A helical minibinder against an Opisthorchiidae NAD(+) kinase

A tryptophan sits on one strand of this NAD(+) kinase from the Opisthorchiidae, offering its broad indole ring to a 77-residue minibinder. The binder lays its first two helices beside that ring, while its third runs along a neighboring hydrophobic surface. All structures here are computed models, and every binding outcome is a prediction drawn from them, with nothing measured.

Target sequence: MLHQQLLRKGVDADWLLARHKIHNEKLSEFQQILRLKGLNVRVADRNSYTAEAIAWADMIFTAGGDGTFLMGASKIMDCRKLIIGLNTDPDFCIWRNRLRVSLLHNTSQQLRFTLLDKRKWVVQEWTSEKLDCPPEYILPSVIEREYPLVPQYARSTMVRTSLPLLALNEVFIGESVSARVSKYELGVDGVNLLRRKSSGMIVVTGTGSTSWYLQGTALSPHTVAEVLKVAKAVYVERDGERAEYRRHHGSTQSLSVINRLVEQTNPQNDHLENSVVREITERYNARLPFDPEDRRMAYVIFEPMSDGTDMEPSRGYASNLQVRSLMLDSHLVFDGARAFSFPYGSVAEFSIDPSDALCCIRLRNHS

Starting binder: MWEEMRRIRREIARVLQEFYDEPPSVSDDDEEELVNRHAIRFADLYSRGTGMSPDSALRLARSFFIFLYTLLRLLRR

Predicted structure:
Amino acid sequence: MLHQQLLRKGVDADWLLARHKIHNEKLSEFQQILRLKGLNVRVADRNSYTAEAIAWADMIFTAGGDGTFLMGASKIMDCRKLIIGLNTDPDFCIWRNRLRVSLLHNTSQQLRFTLLDKRKWVVQEWTSEKLDCPPEYILPSVIEREYPLVPQYARSTMVRTSLPLLALNEVFIGESVSARVSKYELGVDGVNLLRRKSSGMIVVTGTGSTSWYLQGTALSPHTVAEVLKVAKAVYVERDGERAEYRRHHGSTQSLSVINRLVEQTNPQNDHLENSVVREITERYNARLPFDPEDRRMAYVIFEPMSDGTDMEPSRGYASNLQVRSLMLDSHLVFDGARAFSFPYGSVAEFSIDPSDALCCIRLRNHS
Amino acid sequence: MWEEMRRIRREIARVLQEFYDEPPSVSDDDEEELVNRHAIRFADLYSRGTGMSPDSALRLARSFFIFLYTLLRLLRR
């Protein structure tokens, strides 16, 4: 709507040129040429790349590495904007899926928005009073069908607020005070409602799978080495039992996969065993990131408090994820910067809609 | 819906790759023709993929390909 009004005033699309570090002669020449061709151009640095500048622009160009590009992209809330960067990435166009969050909450609960690094609640276009979006009534029969985490007694007093934020990388869920244990219920694709106690959790896109998600799921070479040492001991013991059984029963079988594993993990070959541990670790960790265009999201539960016997996964994929807060003071933190209150008993529903994806264009630099 | 969007997105990537692979233009008339040819294709796809009106998508696409042409010409010097 606003974009079309600007076009009707005879103004071409508005361009924001994000400058991340250094002004140079090529940027000034480029800006001048674009203006001579009739484009409305503004240049922004880290301090002037604001919500107001982003709202003004129809298209955003970043000159910098992947980190600068993704930082700029994470602040774009409009699905119609185009972001363009220079890079060595072989793909020209990536539609980066984003997380949409709807909050099902009691009609008496007020939702609050906070900028983690800022104290300004007013005079920011994407953080204005519009972030107090009016809740919508949801029939209890729809709640019963679609929101299994909502207890029967609460269904008639729930409303749904579609949060006016999209996460490019992740949403963190947890207690506002970091020392407190986070308590919540988790529902994955309409299946199962397990109460969790942890340091919190994140829900991520494929774009977000290379940062905090990776830290929470990756294995260290030390951990891999310790697991392999235990596995070696188990297989050595079982191979000894098989050898004794074979001697008793006249078996002539010799080598097994157990013997090959023991040989590769032999402590007497420490330099080779260390290189194998590093390769295993690298191969395992290389499989953790997933495609930015993958229509699934992933979740990670940080430092789960085990109940002992269950093999409950601490991470997984989902097409639809629901989290019910059991915390008196907790937040949903979008892309590490924008926090929304997550009231006790409310349910956050996470989804990926293809119309919410951000079109990201990466141009090869032939220099 | 996901399959339709995936197809639209792949076609957009193809239009962009074709523009990127075009030989350098030496005249302003060649630039205008190159820009308009790709902008028409891009705008149709972008309109369907984002819900933007066809007129708005065409104006955006023309602006985008003017930008892209200018950038690539400067980078290839």

Each mutant is compared with the parent, meaning the best design up to that point. Replacements are always in the binder.

The first mutant, L74Q, changes a helix 3 leucine that rests against the target's F30 and I33. Predicted affinity is about the same, and the parent stays. The glutamine keeps F30 but loses I33, suggesting that this end of the helix tolerates some polarity.

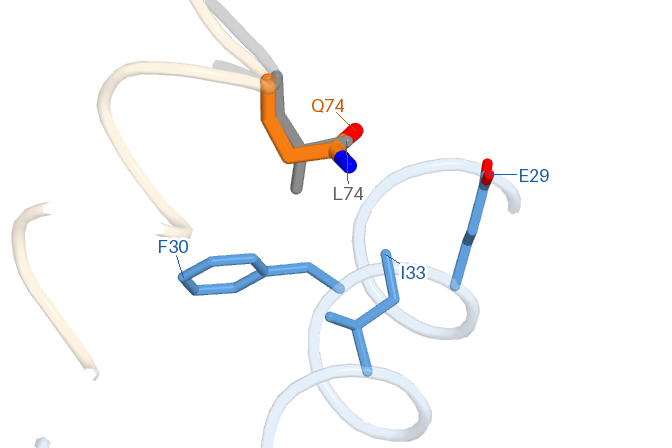
L74Q beside the target's E29, F30 and I33, with the old side chain gray, the new one orange and target residues blue. These views use one predicted model apiece and draw its polar contacts as dashes; the text counts only contacts that most of the models share.

T50V and Y69W alter a helix 2 threonine touching the tryptophan, the target's W95, and a helix 3 tyrosine grazing the target's K37. Predicted binding hardly moves, so neither is kept. Valine, similar in shape to threonine, still meets W95, while the new tryptophan finds no lasting partner.

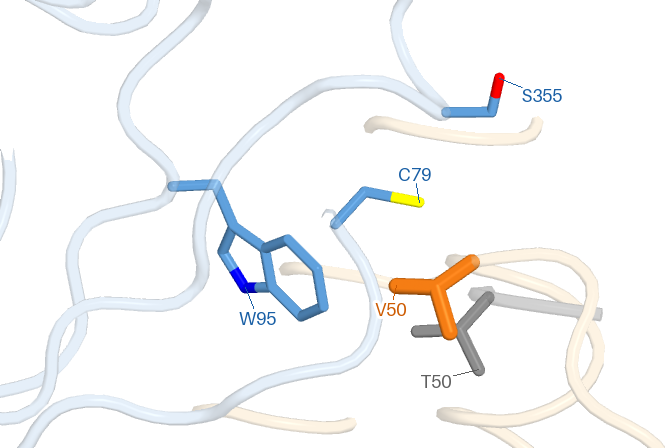
T50V with the target's C79, W95 and S355.

Next come L16I, where helix 1 contacts the target's C93 and I361, and E31Q, where helix 2 forms a salt bridge with the target's K37. The mutant is predicted to bind much like the parent, which stays. Isoleucine retains only I361, and glutamine hydrogen bonds to K37, perhaps an adequate substitute for the charge pair.

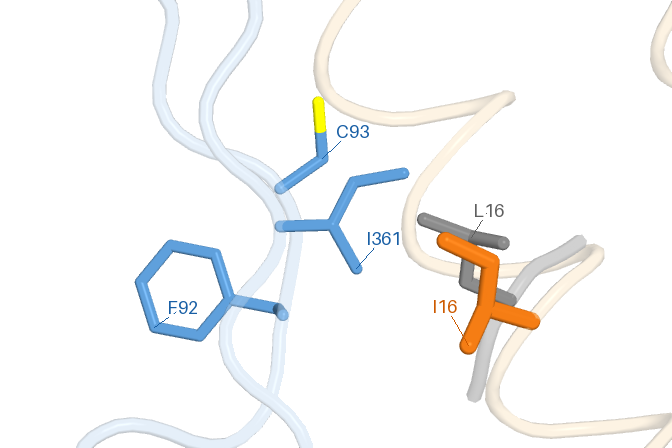
L16I near the target's F92, C93 and I361.

R9F comes paired with G51A. The helix 1 arginine lies against the target's W95 and hydrogen bonds to the backbone of its P354, while the loop glycine just brushes the target's R80. Predicted affinity decreases, and both are dropped. The complex is too uncertain to read new contacts from. Phenylalanine cannot make the arginine's hydrogen bond, and alanine may strain the loop, so either could be responsible.

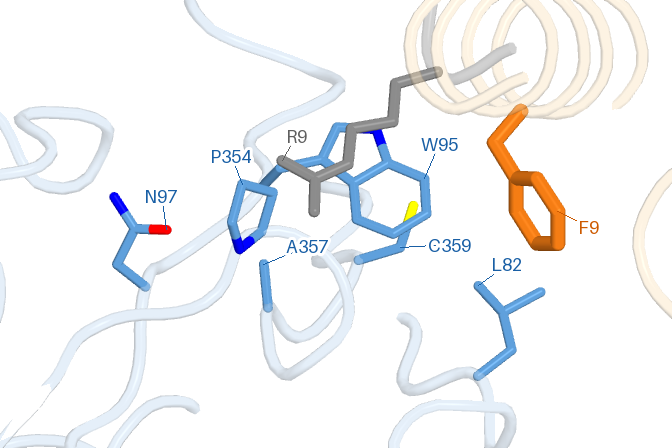
R9F among the target's L82, W95, N97, P354, A357 and C359.

In helix 3, L71I changes a leucine seated against the target's F30 and F61, and L75E one that skims its L86 and N365. The prediction is essentially unchanged, as is the parent. Isoleucine holds F30 alone, and glutamate only grazes the target's R364 and H366, probably too loosely for its charge to help.

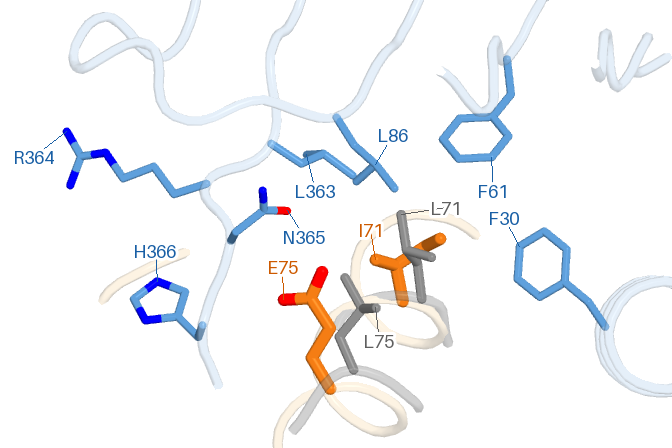
L71I and L75E with the target's F30, F61, L86, L363, R364, N365 and H366.

W2R replaces a helix 1 tryptophan spread across the target's N97, R295 and I352 through P354. Its companion, R76S, replaces an arginine in faint contact with the target's H366. Predicted affinity holds level, and neither is adopted. Both new residues make little or no contact, but the binder's R9 gains a salt bridge to the target's E293, which may offset the loss.

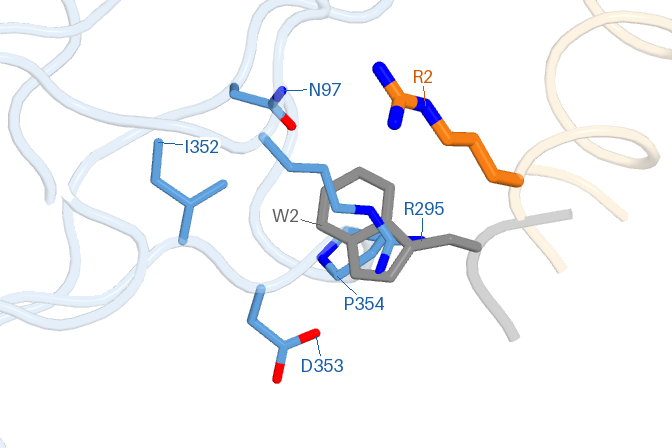
W2R near the target's N97, R295, I352, D353 and P354.

L60F enlarges a helix 3 residue that leans on the target's M59. There is no appreciable change in predicted binding, so leucine stays. The ring also reaches the target's D58 and L82, so there seems to be room here but little reward for filling it.

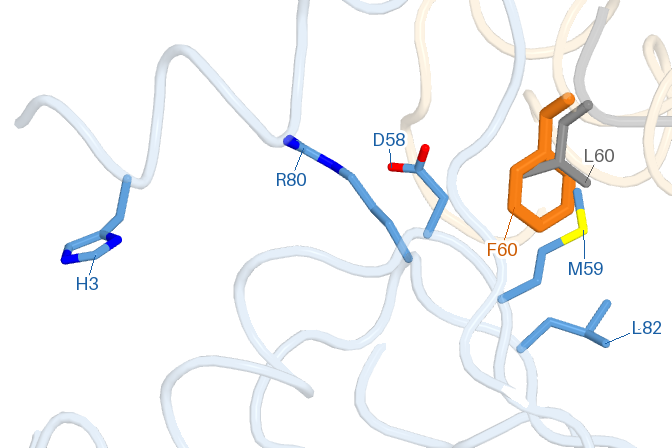
L60F with the target's H3, D58, M59, R80 and L82.

M5R changes a helix 1 methionine that touches the target's P354. This mutant is predicted to bind far more tightly and becomes the parent. The new arginine lies against the target's W95 and hydrogen bonds to the P354 backbone. The binder's R9 gives up that bond and instead reaches the target's C93 and forms a salt bridge with its E293. Arginine suits an aromatic face next to a backbone carbonyl, and the gain likely comes from serving that spot while freeing R9 to pair with an acid.

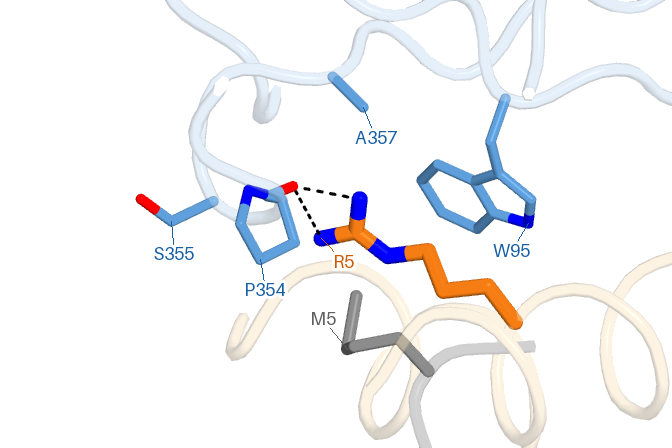
M5R beside the target's W95, P354, S355 and A357.

Y20F and L60S follow. The helix 1 tyrosine touches the target's F92, R364 and H366 and hydrogen bonds to the R364 backbone, while the leucine rests on the target's M59. The pair is predicted to bind more weakly and is set aside. Phenylalanine shifts toward the target's D91 and L363 without a hydrogen bond, and serine scarcely reaches M59. Either loss could explain the result.

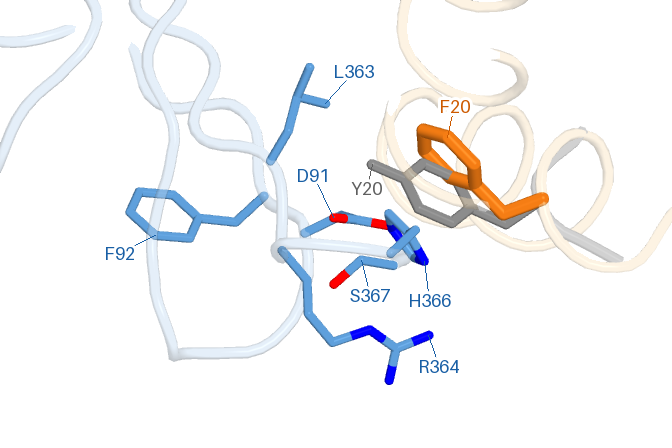
Y20F among the target's D91, F92, L363, R364, H366 and S367.

T70I alters a helix 3 threonine that nestles against the target's F30, I33 and L34 and hydrogen bonds to its K37. Predicted affinity is similar, and threonine remains. Isoleucine touches the same residues without the hydrogen bond, so that bond appears replaceable by nonpolar contact.

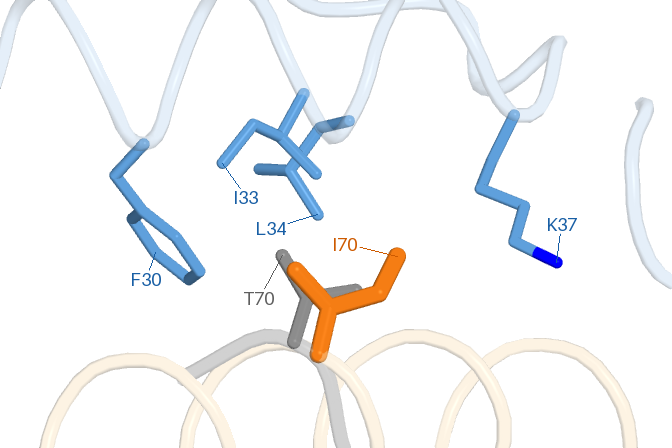
T70I with the target's F30, I33, L34 and K37.

Y20Q and L75Q replace the tyrosine beside the target's F92, R364 and H366 and the leucine now lying against its L86 and N365. Predicted affinity increases, and both enter the parent alongside M5R. Q20 hydrogen bonds to the target's H366, and Q75 to its N365 and the H366 backbone. Amides plausibly suit this polar loop, though the credit cannot be divided between them. Helix 1 loses contact with the target's F92, as it did with Y20F and L60S, so that loss alone is unlikely to explain the earlier decline.

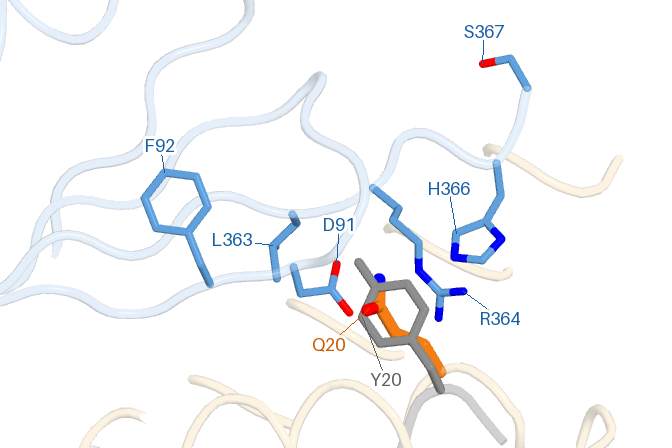
Y20Q near the target's D91, F92, L363, R364, H366 and S367.

R9H and I12L both fall in helix 1. The arginine runs along the target's C93, I94 and W95 and pairs with its E293, and the isoleucine touches C93. A large drop in predicted affinity follows, and the parent stands. Leucine adds contact with W95, while histidine hydrogen bonds to the C93 backbone but loses W95 and E293. The missing salt bridge is a likely cause, although I12L may contribute.

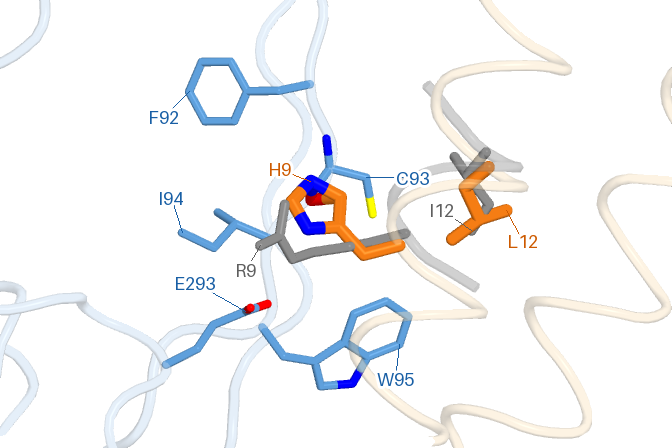
R9H and I12L with the target's F92, C93, I94, W95 and E293.

L68Y and Y69F change helix 3 residues that only graze the target's L363 and K37, respectively. The mutant is predicted to bind about as well as the parent and is not carried forward. Y68 settles against L363 and hydrogen bonds to the target's D91, while F69 stays peripheral. Losses elsewhere, including the salt bridge from the binder's D21 to the target's R364, may cancel any benefit.

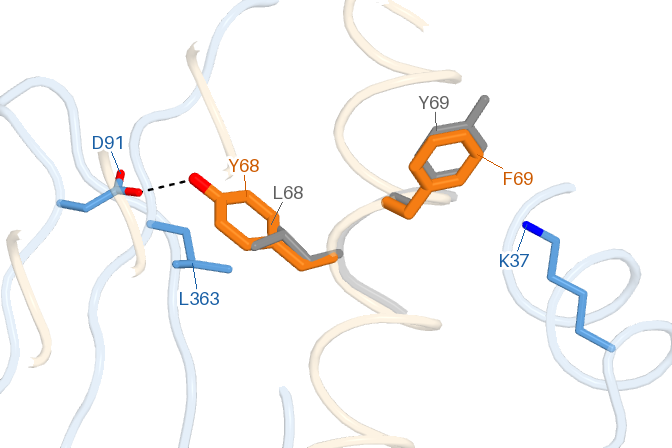
L68Y and Y69F with the target's K37, D91 and L363.

F67V and L71I act on a helix 3 phenylalanine set among the target's W15, F30, L34 and F61, and on the leucine against its F30 and F61. This mutant is predicted to bind far more weakly, and both are discarded. I71 keeps its partners and adds the target's L86, but valine falls short of the target's W15, as do the binder's S63 and F64. Since L71I was tolerated in an earlier pair, an underfilled pocket at 67 is the likelier cause, though F67V is never tested alone.

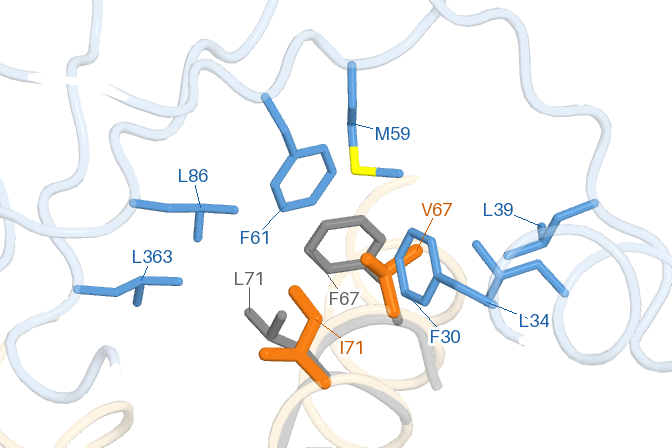
F67V and L71I among the target's F30, L34, L39, M59, F61, L86 and L363.

The best design overall carries M5R, Y20Q and L75Q. It is predicted to bind far more tightly than the starting binder, with a confidently modeled interface.

Final binder: MWEERRRIRREIARVLQEFQDEPPSVSDDDEEELVNRHAIRFADLYSRGTGMSPDSALRLARSFFIFLYTLLRLQRR

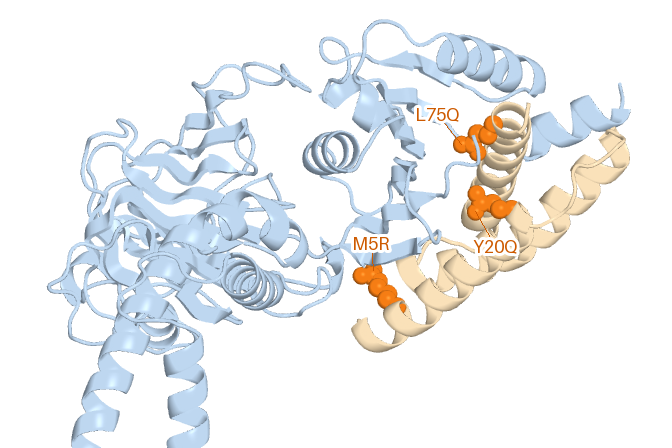
The final complex, with the target pale blue, the binder pale orange and side chains that differ from the start as orange spheres.

For this target, the predictions most clearly favor arginine at binder position 5, against the target's W95 and the P354 backbone. They also favor keeping arginine at 9, within reach of the target's E293, and pairing glutamines at 20 and 75 along its N365 and H366 loop. Helix 3 covers the hydrophobic surface around the target's W15, F30 and F61, where a large aromatic at 67, flanked by nonpolar residues at 64 and 71, looks the safest choice. Extra bulk at 60, 68 or 69 brings no predicted gain. On the evidence of paired replacements, avoid removing the arginine at 9, shrinking 67, or combining a nonpolar ring at 20 with a small polar residue at 60.